Editing a nanobody against a YbaB/EbfC family protein

The target is a YbaB/EbfC family nucleoid-associated protein from Planctomycetota: MFDKLKAATQMAGMLKDLPKLQAKVEEVRARLAHTKVEGSSGGGAVKAVAFCDMRIDSVMLDPSVFRGLSSGSDADRAYANRLVADAVNDALTRARALMADEVGRAASDSGINLPAGLIDKFT

The starting binder is a nanobody, numbered sequentially along its chain: QVQLQESGGGLVQAGGSLRLSCTASGRTSSIKAMGWFRQAPGKEREFVATVSRRFDFTDYADSVKGRFTISRDNAKNTVYLQMNSLKPEDTAVYYCAATDSYGPFREGEIDYWGQGTQVTVSS

In silico complex, binder last:
Amino acid sequence: MFDKLKAATQMAGMLKDLPKLQAKVEEVRARLAHTKVEGSSGGGAVKAVAFCDMRIDSVMLDPSVFRGLSSGSDADRAYANRLVADAVNDALTRARALMADEVGRAASDSGINLPAGLIDKFT
Amino acid sequence: QVQLQESGGGLVQAGGSLRLSCTASGRTSSIKAMGWFRQAPGKEREFVATVSRRFDFTDYADSVKGRFTISRDNAKNTVYLQMNSLKPEDTAVYYCAATDSYGPFREGEIDYWGQGTQVTVSS
């Protein structure tokens, strides 16, 4: 099998389908425009809600976090800050995964063949 | 290494109570949260309850909220699950779980599992 010829043929196919893919991405973005995804940390002590366009809607701290912070210690502050960051990152990771899954499904349903790993570049 | 040992399972009539215990041994200082999962025959293992080491955050599955209470004894590295108002649907193998991370308390995030203890609730 000639790897260079196979790669060139796939590249030509991808370039021909690129306008269709861009349209599908916009359809998915529009469909998911108000979709929220939740992430968490500390077993649920902190939760974050992200939109599928990677904006953060909200962060919610359980009352136990506020009680823990009343000690005034640097260690408790650092722990709470870590939980916030981890919850936000969990939410963003889940939102990206949802968008990638929906774009991949829409492309597959429309017969567009995407190499593994390229979906992330369009989402 | 962390080892988890459950005890307290058994047979009980509907409406009754049981108390499960789980003791951690080994490098227990790394543990950030402990809790319980259960697996009924023919079903996937599901979350039951968790308690964090810091701030004492607790959370419960909706199906057990108000009936089950998780607590811990830091000096003994032990967590307890008090199960009241038991139903036949609570019949399952109950697994102690622990994690070294500050992430969510989900099955894929669990670092250490116990061997499980059978709880059978007869009608």
């Amino acid at each position: 099998m000639f790897d260079k010829l196979k790669a060139a043929t796939q590249m030509a196919g991808m370039l021909k389908d690129l306008p269709k893919l861009q349209a599908k991405v916009e359809e998915v973005r529009a469909r998911l425009a108000h979709t929220k995804v939740e992430g968490s940390s500390g077993g649920g002590a902190v939760k974050a809600v992200a939109f599928c366009d990677m904006r953060i809607d909200s962060v919610m701290l359980d009352p136990s976090v506020f009680r823990g912070l009343s000690s005034g210690s640097d260690a408790d502050r650092a722990y709470a800050n870590r939980l916030v960051a981890d919850a936000v990152n969990d939410a963003l990771t889940r939102a990206r995964a949802l968008m990638a899954d929906e774009v991949g499904r829409a492309a597959s349903d429309s017969g567009i063949n995407l190499p593994a790993g390229l979906i992330d570049k369009f989402t | 290494q962390v080892q988890l040992q459950e005890s307290g399972g058994g047979l009980v009539q509907a409406g009754g109570s049981l108390r499960l215990s789980c003791t951690a041994s080994g490098r227990t200082s790394s543990i950030k949260a402990m809790g319980w999962f259960r697996q009924a025959p023919g079903k996937e293992r599901e979350f039951v309850a968790t308690v964090s080491r810091r701030f004492d955050f607790t959370d419960y599955a909706d199906s057990v909220k108000g009936r089950f209470t998780i607590s811990r004894d830091n000096a003994k590295n032990t967590v307890y699950l008090q199960m009241n108002s038991l139903k036949p649907e609570d019949t399952a193998v109950y697994y102690c779980a622990a994690t070294d991370s500050y992430g969510p308390f989900r099955e894929g995030e669990i670092d250490y599992w116990g061997q499980g203890t059978q709880v059978t609730v007869s009608s």

Nothing here was measured: every structure and outcome is a computed prediction.

In the binder's CDR2, Phe57 lies against the target's Gly43, Gly44, Ala45 and Asp62, while Asp59 grazes Gly43. Is the nanobody a worse binder after p.Phe57Asn/p.Asp59Thr? Yes, it is predicted to bind worse, and it cannot be placed reliably. Asparagine may cover this glycine-rich patch poorly, though either edit could be responsible.

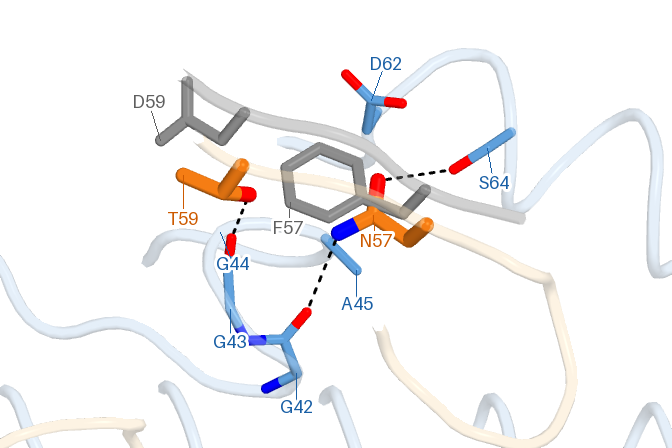
The p.Phe57Asn/p.Asp59Thr edits near target Gly43, Gly44, Ala45 and Asp62, with old side chains gray, new ones orange and target residues blue. Dashes in these pictures mark polar contacts in a single prediction; the description keeps to bonds found in a majority of the models.

In CDR3, Tyr102 touches the target's Tyr79 and Leu83. Its backbone hydrogen-bonds to that of target Gly42, and binder Gly103 bonds likewise to Gly42 and Gly43. True or false: p.Tyr102Phe/p.Gly103Ser would cost some binding. True, predicted binding falls, and the pose becomes uncertain. Serine may hinder the close backbone pairing that glycine allows, but it is not tested alone.

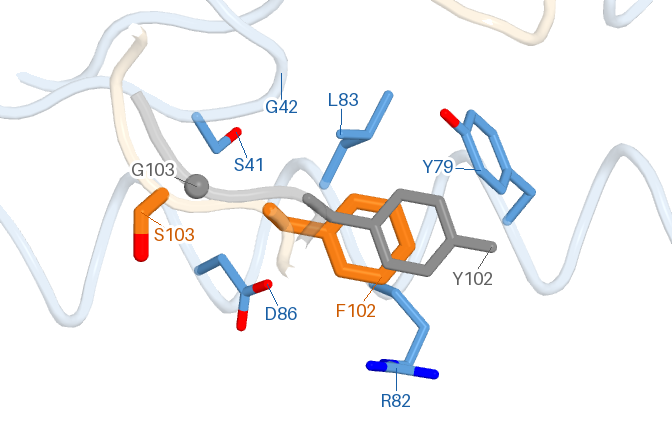
The p.Tyr102Phe/p.Gly103Ser edits near target Gly42, Tyr79 and Leu83.

The binder's Phe55 nestles among the target's helical residues Val65, Gly68, Asp76 and Tyr79, while its Pro104 skims Ser40, Ser41, Gly43 and Asp90. Does p.Phe55Met/p.Pro104Asp bind more tightly? No; modelled binding is far weaker, with no dependable pose. Losing the aromatic ring could matter, as could putting an acid near target Asp90.

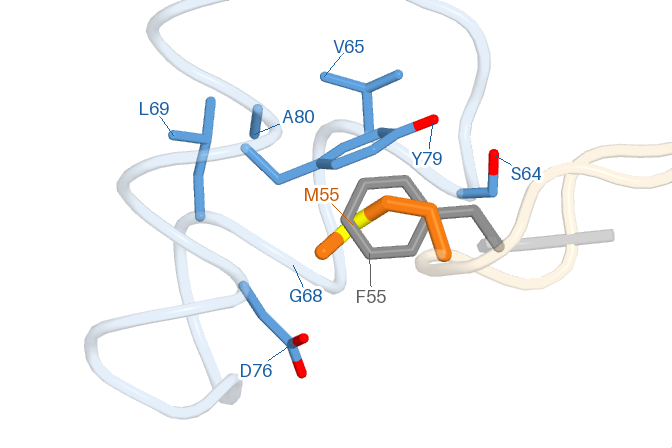
The p.Phe55Met edit among target Val65, Gly68, Asp76 and Tyr79.

Neither Arg53 in CDR2 nor Glu109 in CDR3 makes lasting contact. Will the target be held less tightly after p.Arg53Trp/p.Glu109Asp? No, about equally tightly in the prediction. Trp53 stays clear and Asp109 only brushes the target's Arg94, so the interface seems little altered. The starting design remains the best design so far.

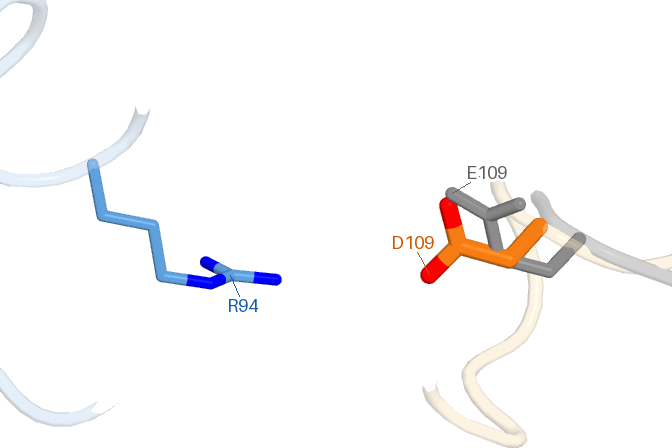
The p.Glu109Asp edit near target Arg94.

The binder's Phe57 and Gly103 both meet the target's glycine loop, one by its ring and one by its backbone. Does p.Phe57Met/p.Gly103Ser make a worse binder? Yes, a far worse one by prediction, with no settled position. Both edits may disturb the grip on that loop, and their effects cannot be separated.

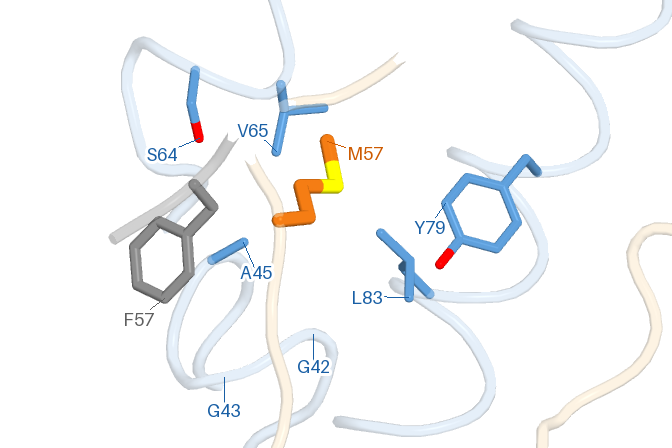
The p.Phe57Met edit near target Gly42, Gly43 and Ala45.

Recall that binder Tyr102 bonds to target Gly42 and rests against Tyr79 and Leu83. True or false: p.Tyr102Val would sacrifice binding. False; it gains predicted binding and becomes the best design so far. Valine keeps those contacts and adds the target's Arg82 and Asp86, while binder Phe55 reaches Leu83 and Pro104 settles against Ser40. A compact, branched side chain probably seats better against the helix.

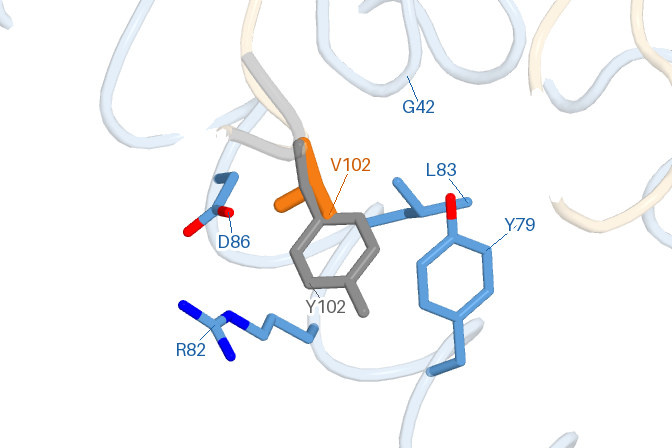
The p.Tyr102Val edit beside target Gly42, Tyr79, Arg82, Leu83 and Asp86.

The binder's Phe55 now touches target Val65, Gly68, Asp76, Tyr79, Ala80 and Leu83. Does p.Phe55Leu bind more tightly than the best design so far? No; computed binding is far weaker, and no trustworthy pose emerges. Leucine is hydrophobic too, so the site seems to need the ring's breadth and flatness.

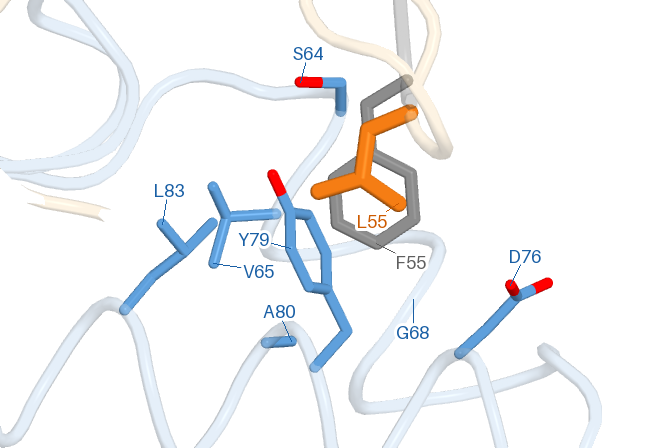
The p.Phe55Leu edit among target Val65, Gly68, Tyr79, Ala80 and Leu83.

In CDR2, Arg54 forms a salt bridge with the target's Asp76 and leans on Ala75 and Tyr79, while Asp59 still grazes Gly43. Will the target be bound less tightly after p.Arg54Trp/p.Asp59Gln? Yes, much less tightly in the model, which cannot place the binder with confidence. Tryptophan cannot form the salt bridge, a likely cause, though the accompanying edit may contribute.

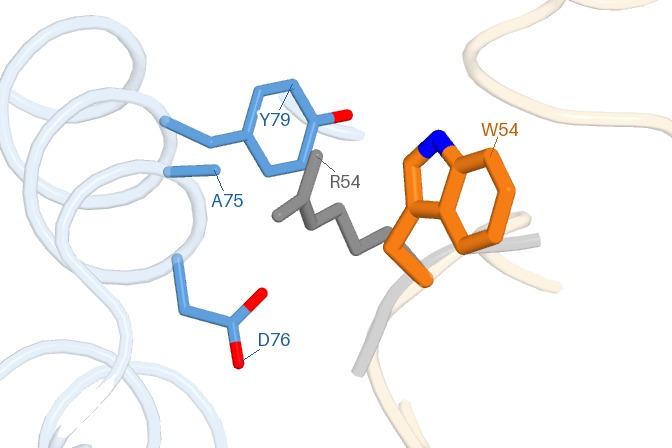
The p.Arg54Trp edit near target Ala75, Asp76 and Tyr79.

The binder's Val102 sits against the target's helix and, with Gly103, pairs with the glycine loop's backbone. Is p.Val102Ile/p.Gly103Ser a worse binder than the best design so far? Yes, it is predicted to be far worse, and its placement is unclear. Every variant carrying Ser103 has lost ground, which casts suspicion on serine without clearing isoleucine.

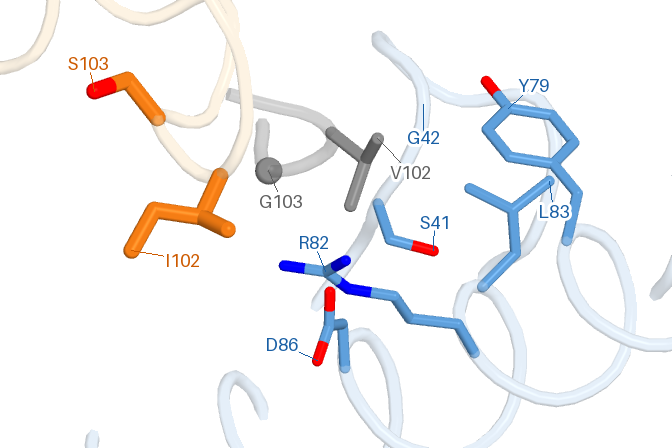
The p.Val102Ile/p.Gly103Ser variant laid onto the earlier design's pose, near target Gly42, Tyr79 and Leu83.

What about the side chain of binder Val102, which touches target Tyr79, Arg82, Leu83 and Asp86? True or false: p.Val102Gly would cost binding. True, predicted binding drops. The backbone bond to target Gly42 survives, but the helix contacts vanish and binder Gly103 loses its bond to Gly43. Valine apparently both fills space and steadies CDR3, so smaller is not simply better.

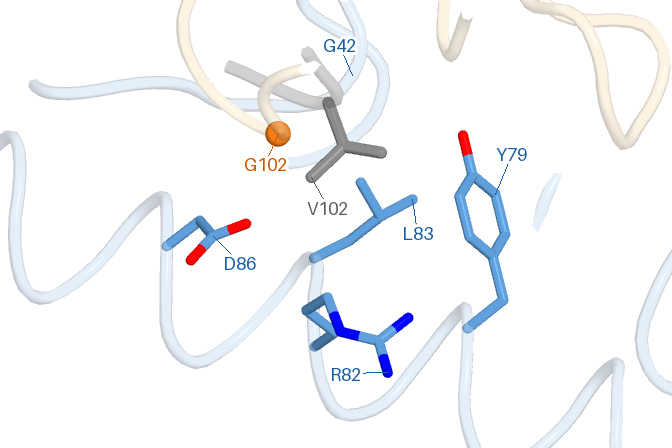
The p.Val102Gly edit beside target Gly42, Tyr79, Arg82, Leu83 and Asp86.

Gly108 in CDR3 has no regular partner on the target. Does p.Gly108Glu bind more tightly? No, modelled binding is essentially unchanged, and the edit is not kept. Glutamate only brushes the target's Arg94, perhaps too loosely for the opposite charges to help.

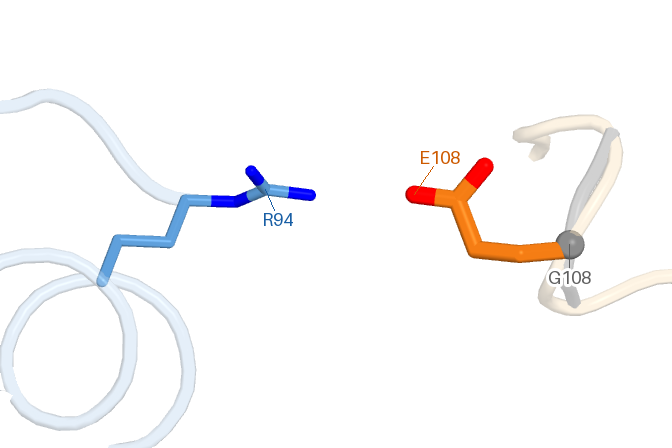
The p.Gly108Glu edit near target Arg94.

Lys32 in CDR1 and Ser52 in CDR2 also lack stable contacts. Will the target be bound less tightly after p.Lys32Gln/p.Ser52Leu? No, more tightly by prediction, and both edits join the best design so far. Gln32 touches target Tyr79 and makes a hydrogen bond to it involving backbone, while Leu52 meets Gly42, Tyr79 and Leu83. Binder Asp56 gains a salt bridge to target Arg67, although binder Pro104 leaves Ser40 and Glu109 nears the like-charged Asp90. Fuller coverage around Tyr79 plausibly explains the gain, which belongs to the pair.

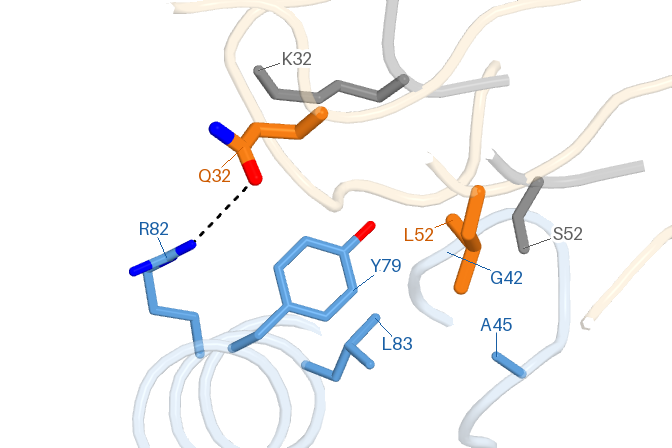
The p.Lys32Gln/p.Ser52Leu edits near target Gly42, Tyr79 and Leu83.

The binder's Arg54 still pairs with target Asp76 and touches Ala75 and Tyr79. Is the nanobody worse after p.Arg54Ile alone? Yes, predicted binding is far worse, leaving no credible pose. Like tryptophan, isoleucine offers hydrophobic surface without charge, which suggests that the salt bridge is an anchor.

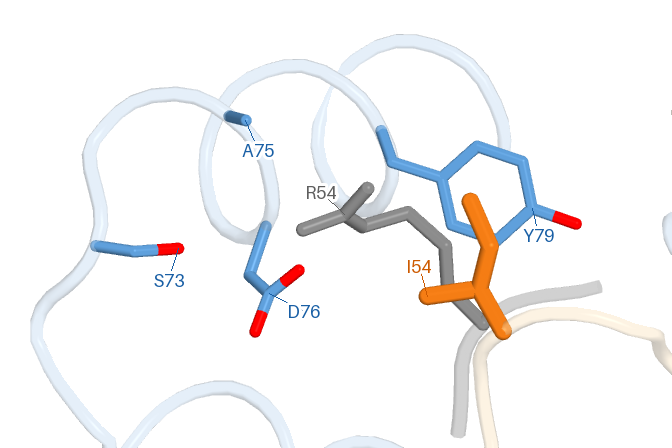
The p.Arg54Ile edit near target Ala75, Asp76 and Tyr79.

Binder Arg53 now grazes target Tyr79, and binder Glu109 lies near target Asp90. True or false: p.Arg53Phe/p.Glu109Asp would cost binding. False; the predicted gain is large, making this the best design so far. Neither new residue holds a steady contact. Binder Arg54 trades packing against Ala75 for a hydrogen bond to its backbone, Gln32 bonds to Tyr79 without using backbone, Pro104 regains Ser40, and Leu52 leaves Tyr79. Shortening the acid may relieve a repulsion not seen when Asp109 was tried with Trp53, but the contacts do not fully explain so large a gain.

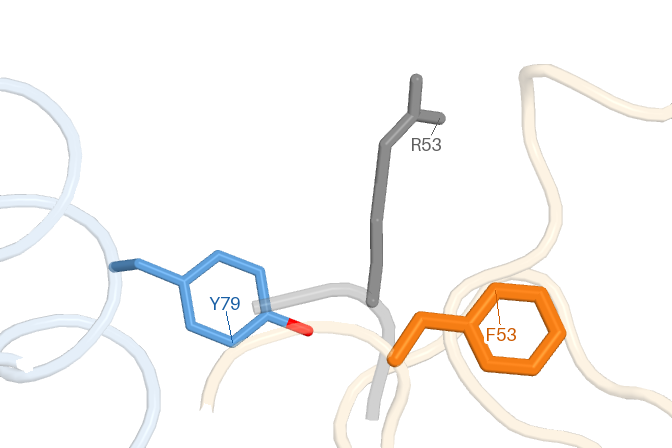
The p.Arg53Phe edit near target Tyr79.

In this design, binder Phe55 still spans target Val65, Gly68, Asp76, Tyr79, Ala80 and Leu83. Does p.Phe55Leu bind more tightly here? No; computed binding is weaker. This time a pose holds, with leucine reaching only Val65 and Tyr79. Binder Gln32 also loses its bond to Tyr79, and Val102 its contact with Asp86. Leucine again appears too small for the site.

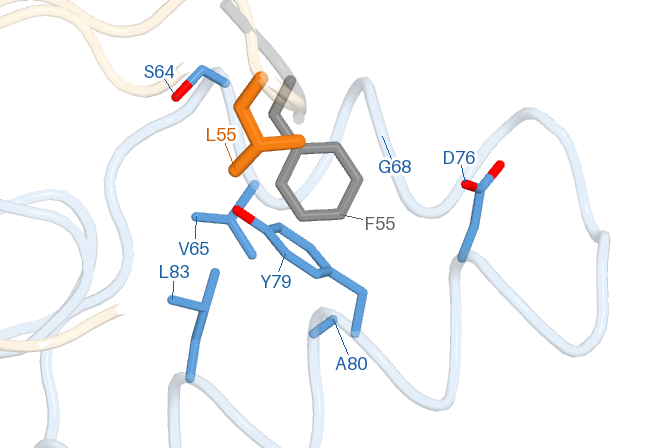
The p.Phe55Leu edit among target Val65, Gly68, Asp76, Tyr79, Ala80 and Leu83.

The binder's Arg54 engages target Ala75, Asp76 and Tyr79, and its Phe57 covers Gly44, Ala45 and Asp62. Will the target be held less tightly after p.Arg54Ile/p.Phe57Lys? Yes, far less tightly in the prediction, with the pose left unresolved. Ile54 was damaging by itself, so this says little about lysine.

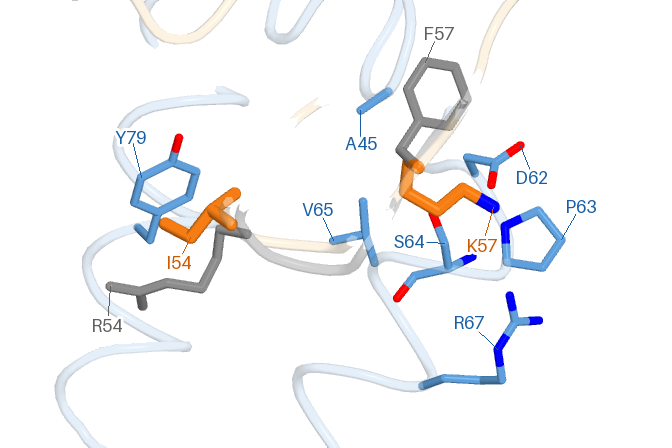
The p.Arg54Ile/p.Phe57Lys variant laid onto the earlier design's pose, near target Ala45, Asp62 and Tyr79.

While binder Phe57 covers that same patch, binder Pro104 rests on target Ser40. Does p.Phe57His/p.Pro104Phe make a worse binder? Yes, far worse by prediction. His57 keeps the old contacts and adds hydrogen bonds to target Ser64 and the Gly43 backbone, while Phe104 meets Ser41, Asp86 and Asp90. Yet bonds from binder Gln32 to Tyr79, Arg54 to Ala75 and Val102 to Gly42 disappear. Either edit may shift the binder, at a cost the new contacts do not repay.

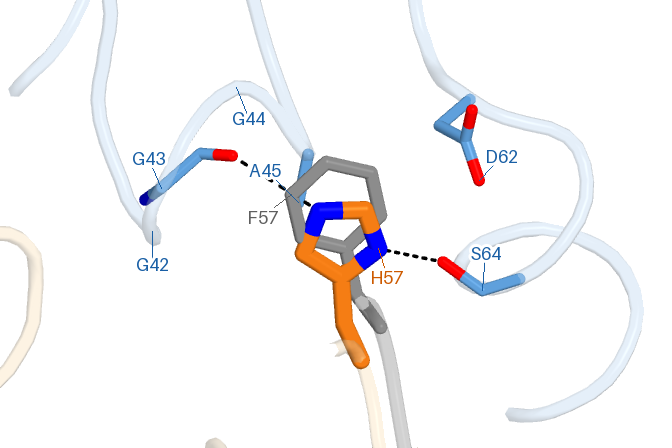
The p.Phe57His edit near target Gly43, Gly44, Ala45, Asp62 and Ser64.

Could a larger ring serve where binder Phe57 meets target Gly44, Ala45 and Asp62? True or false: p.Phe57Trp would cost binding. True, modelled binding declines. Tryptophan retains these contacts and hydrogen-bonds to the target's Gly42 backbone, but binder Arg54 loses its bond to Ala75. The extra bulk may nudge CDR2 out of place.

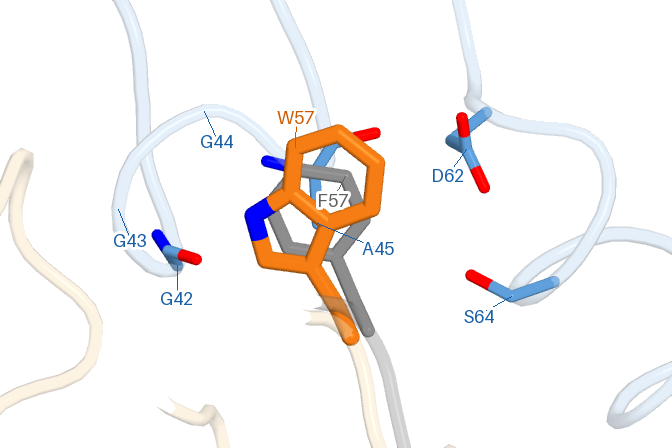
The p.Phe57Trp edit near target Gly42, Gly44, Ala45 and Asp62.

The best design overall carries p.Lys32Gln/p.Ser52Leu/p.Arg53Phe/p.Tyr102Val/p.Glu109Asp. It is predicted to bind far better than the start, with moderate confidence in the modelled interface.

Its sequence is: QVQLQESGGGLVQAGGSLRLSCTASGRTSSIQAMGWFRQAPGKEREFVATVLFRFDFTDYADSVKGRFTISRDNAKNTVYLQMNSLKPEDTAVYYCAATDSVGPFREGDIDYWGQGTQVTVSS

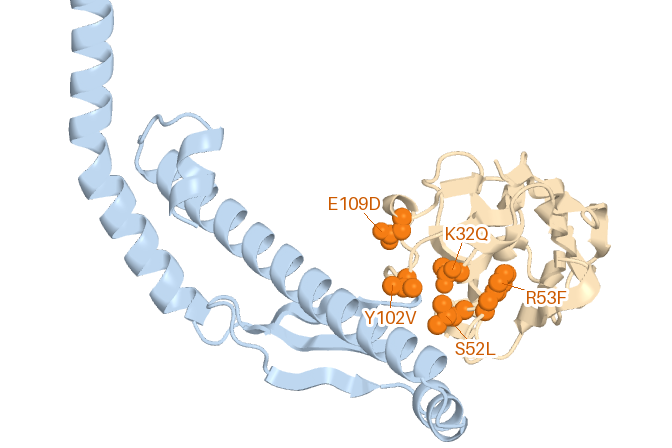
The final complex, with the target pale blue, the binder pale orange and side chains that differ from the start as orange spheres.

So what does this target want? The predictions favor a binder that grips both the glycine loop at Gly42 to Gly44 and the helical surface around Tyr79. In CDR2, that means arginine at 54 for target Asp76, a broad phenylalanine at 55 between the helices, and phenylalanine at 57 over Gly44 and Ala45. In CDR3, it means compact valine at 102 and glycine at 103 for backbone pairing, alongside Pro104 and the untested Arg106, which forms a salt bridge with target Asp90.

Around this core, the predictions favor the binder's Gln32 with Leu52, and Phe53 with Asp109, each supported only as a pair. They argue against hydrophobic replacements at 54, leucine at 55, tryptophan at 57, a bare glycine at 102 and, less certainly, serine at 103. New contacts deserve caution when they displace existing hydrogen bonds.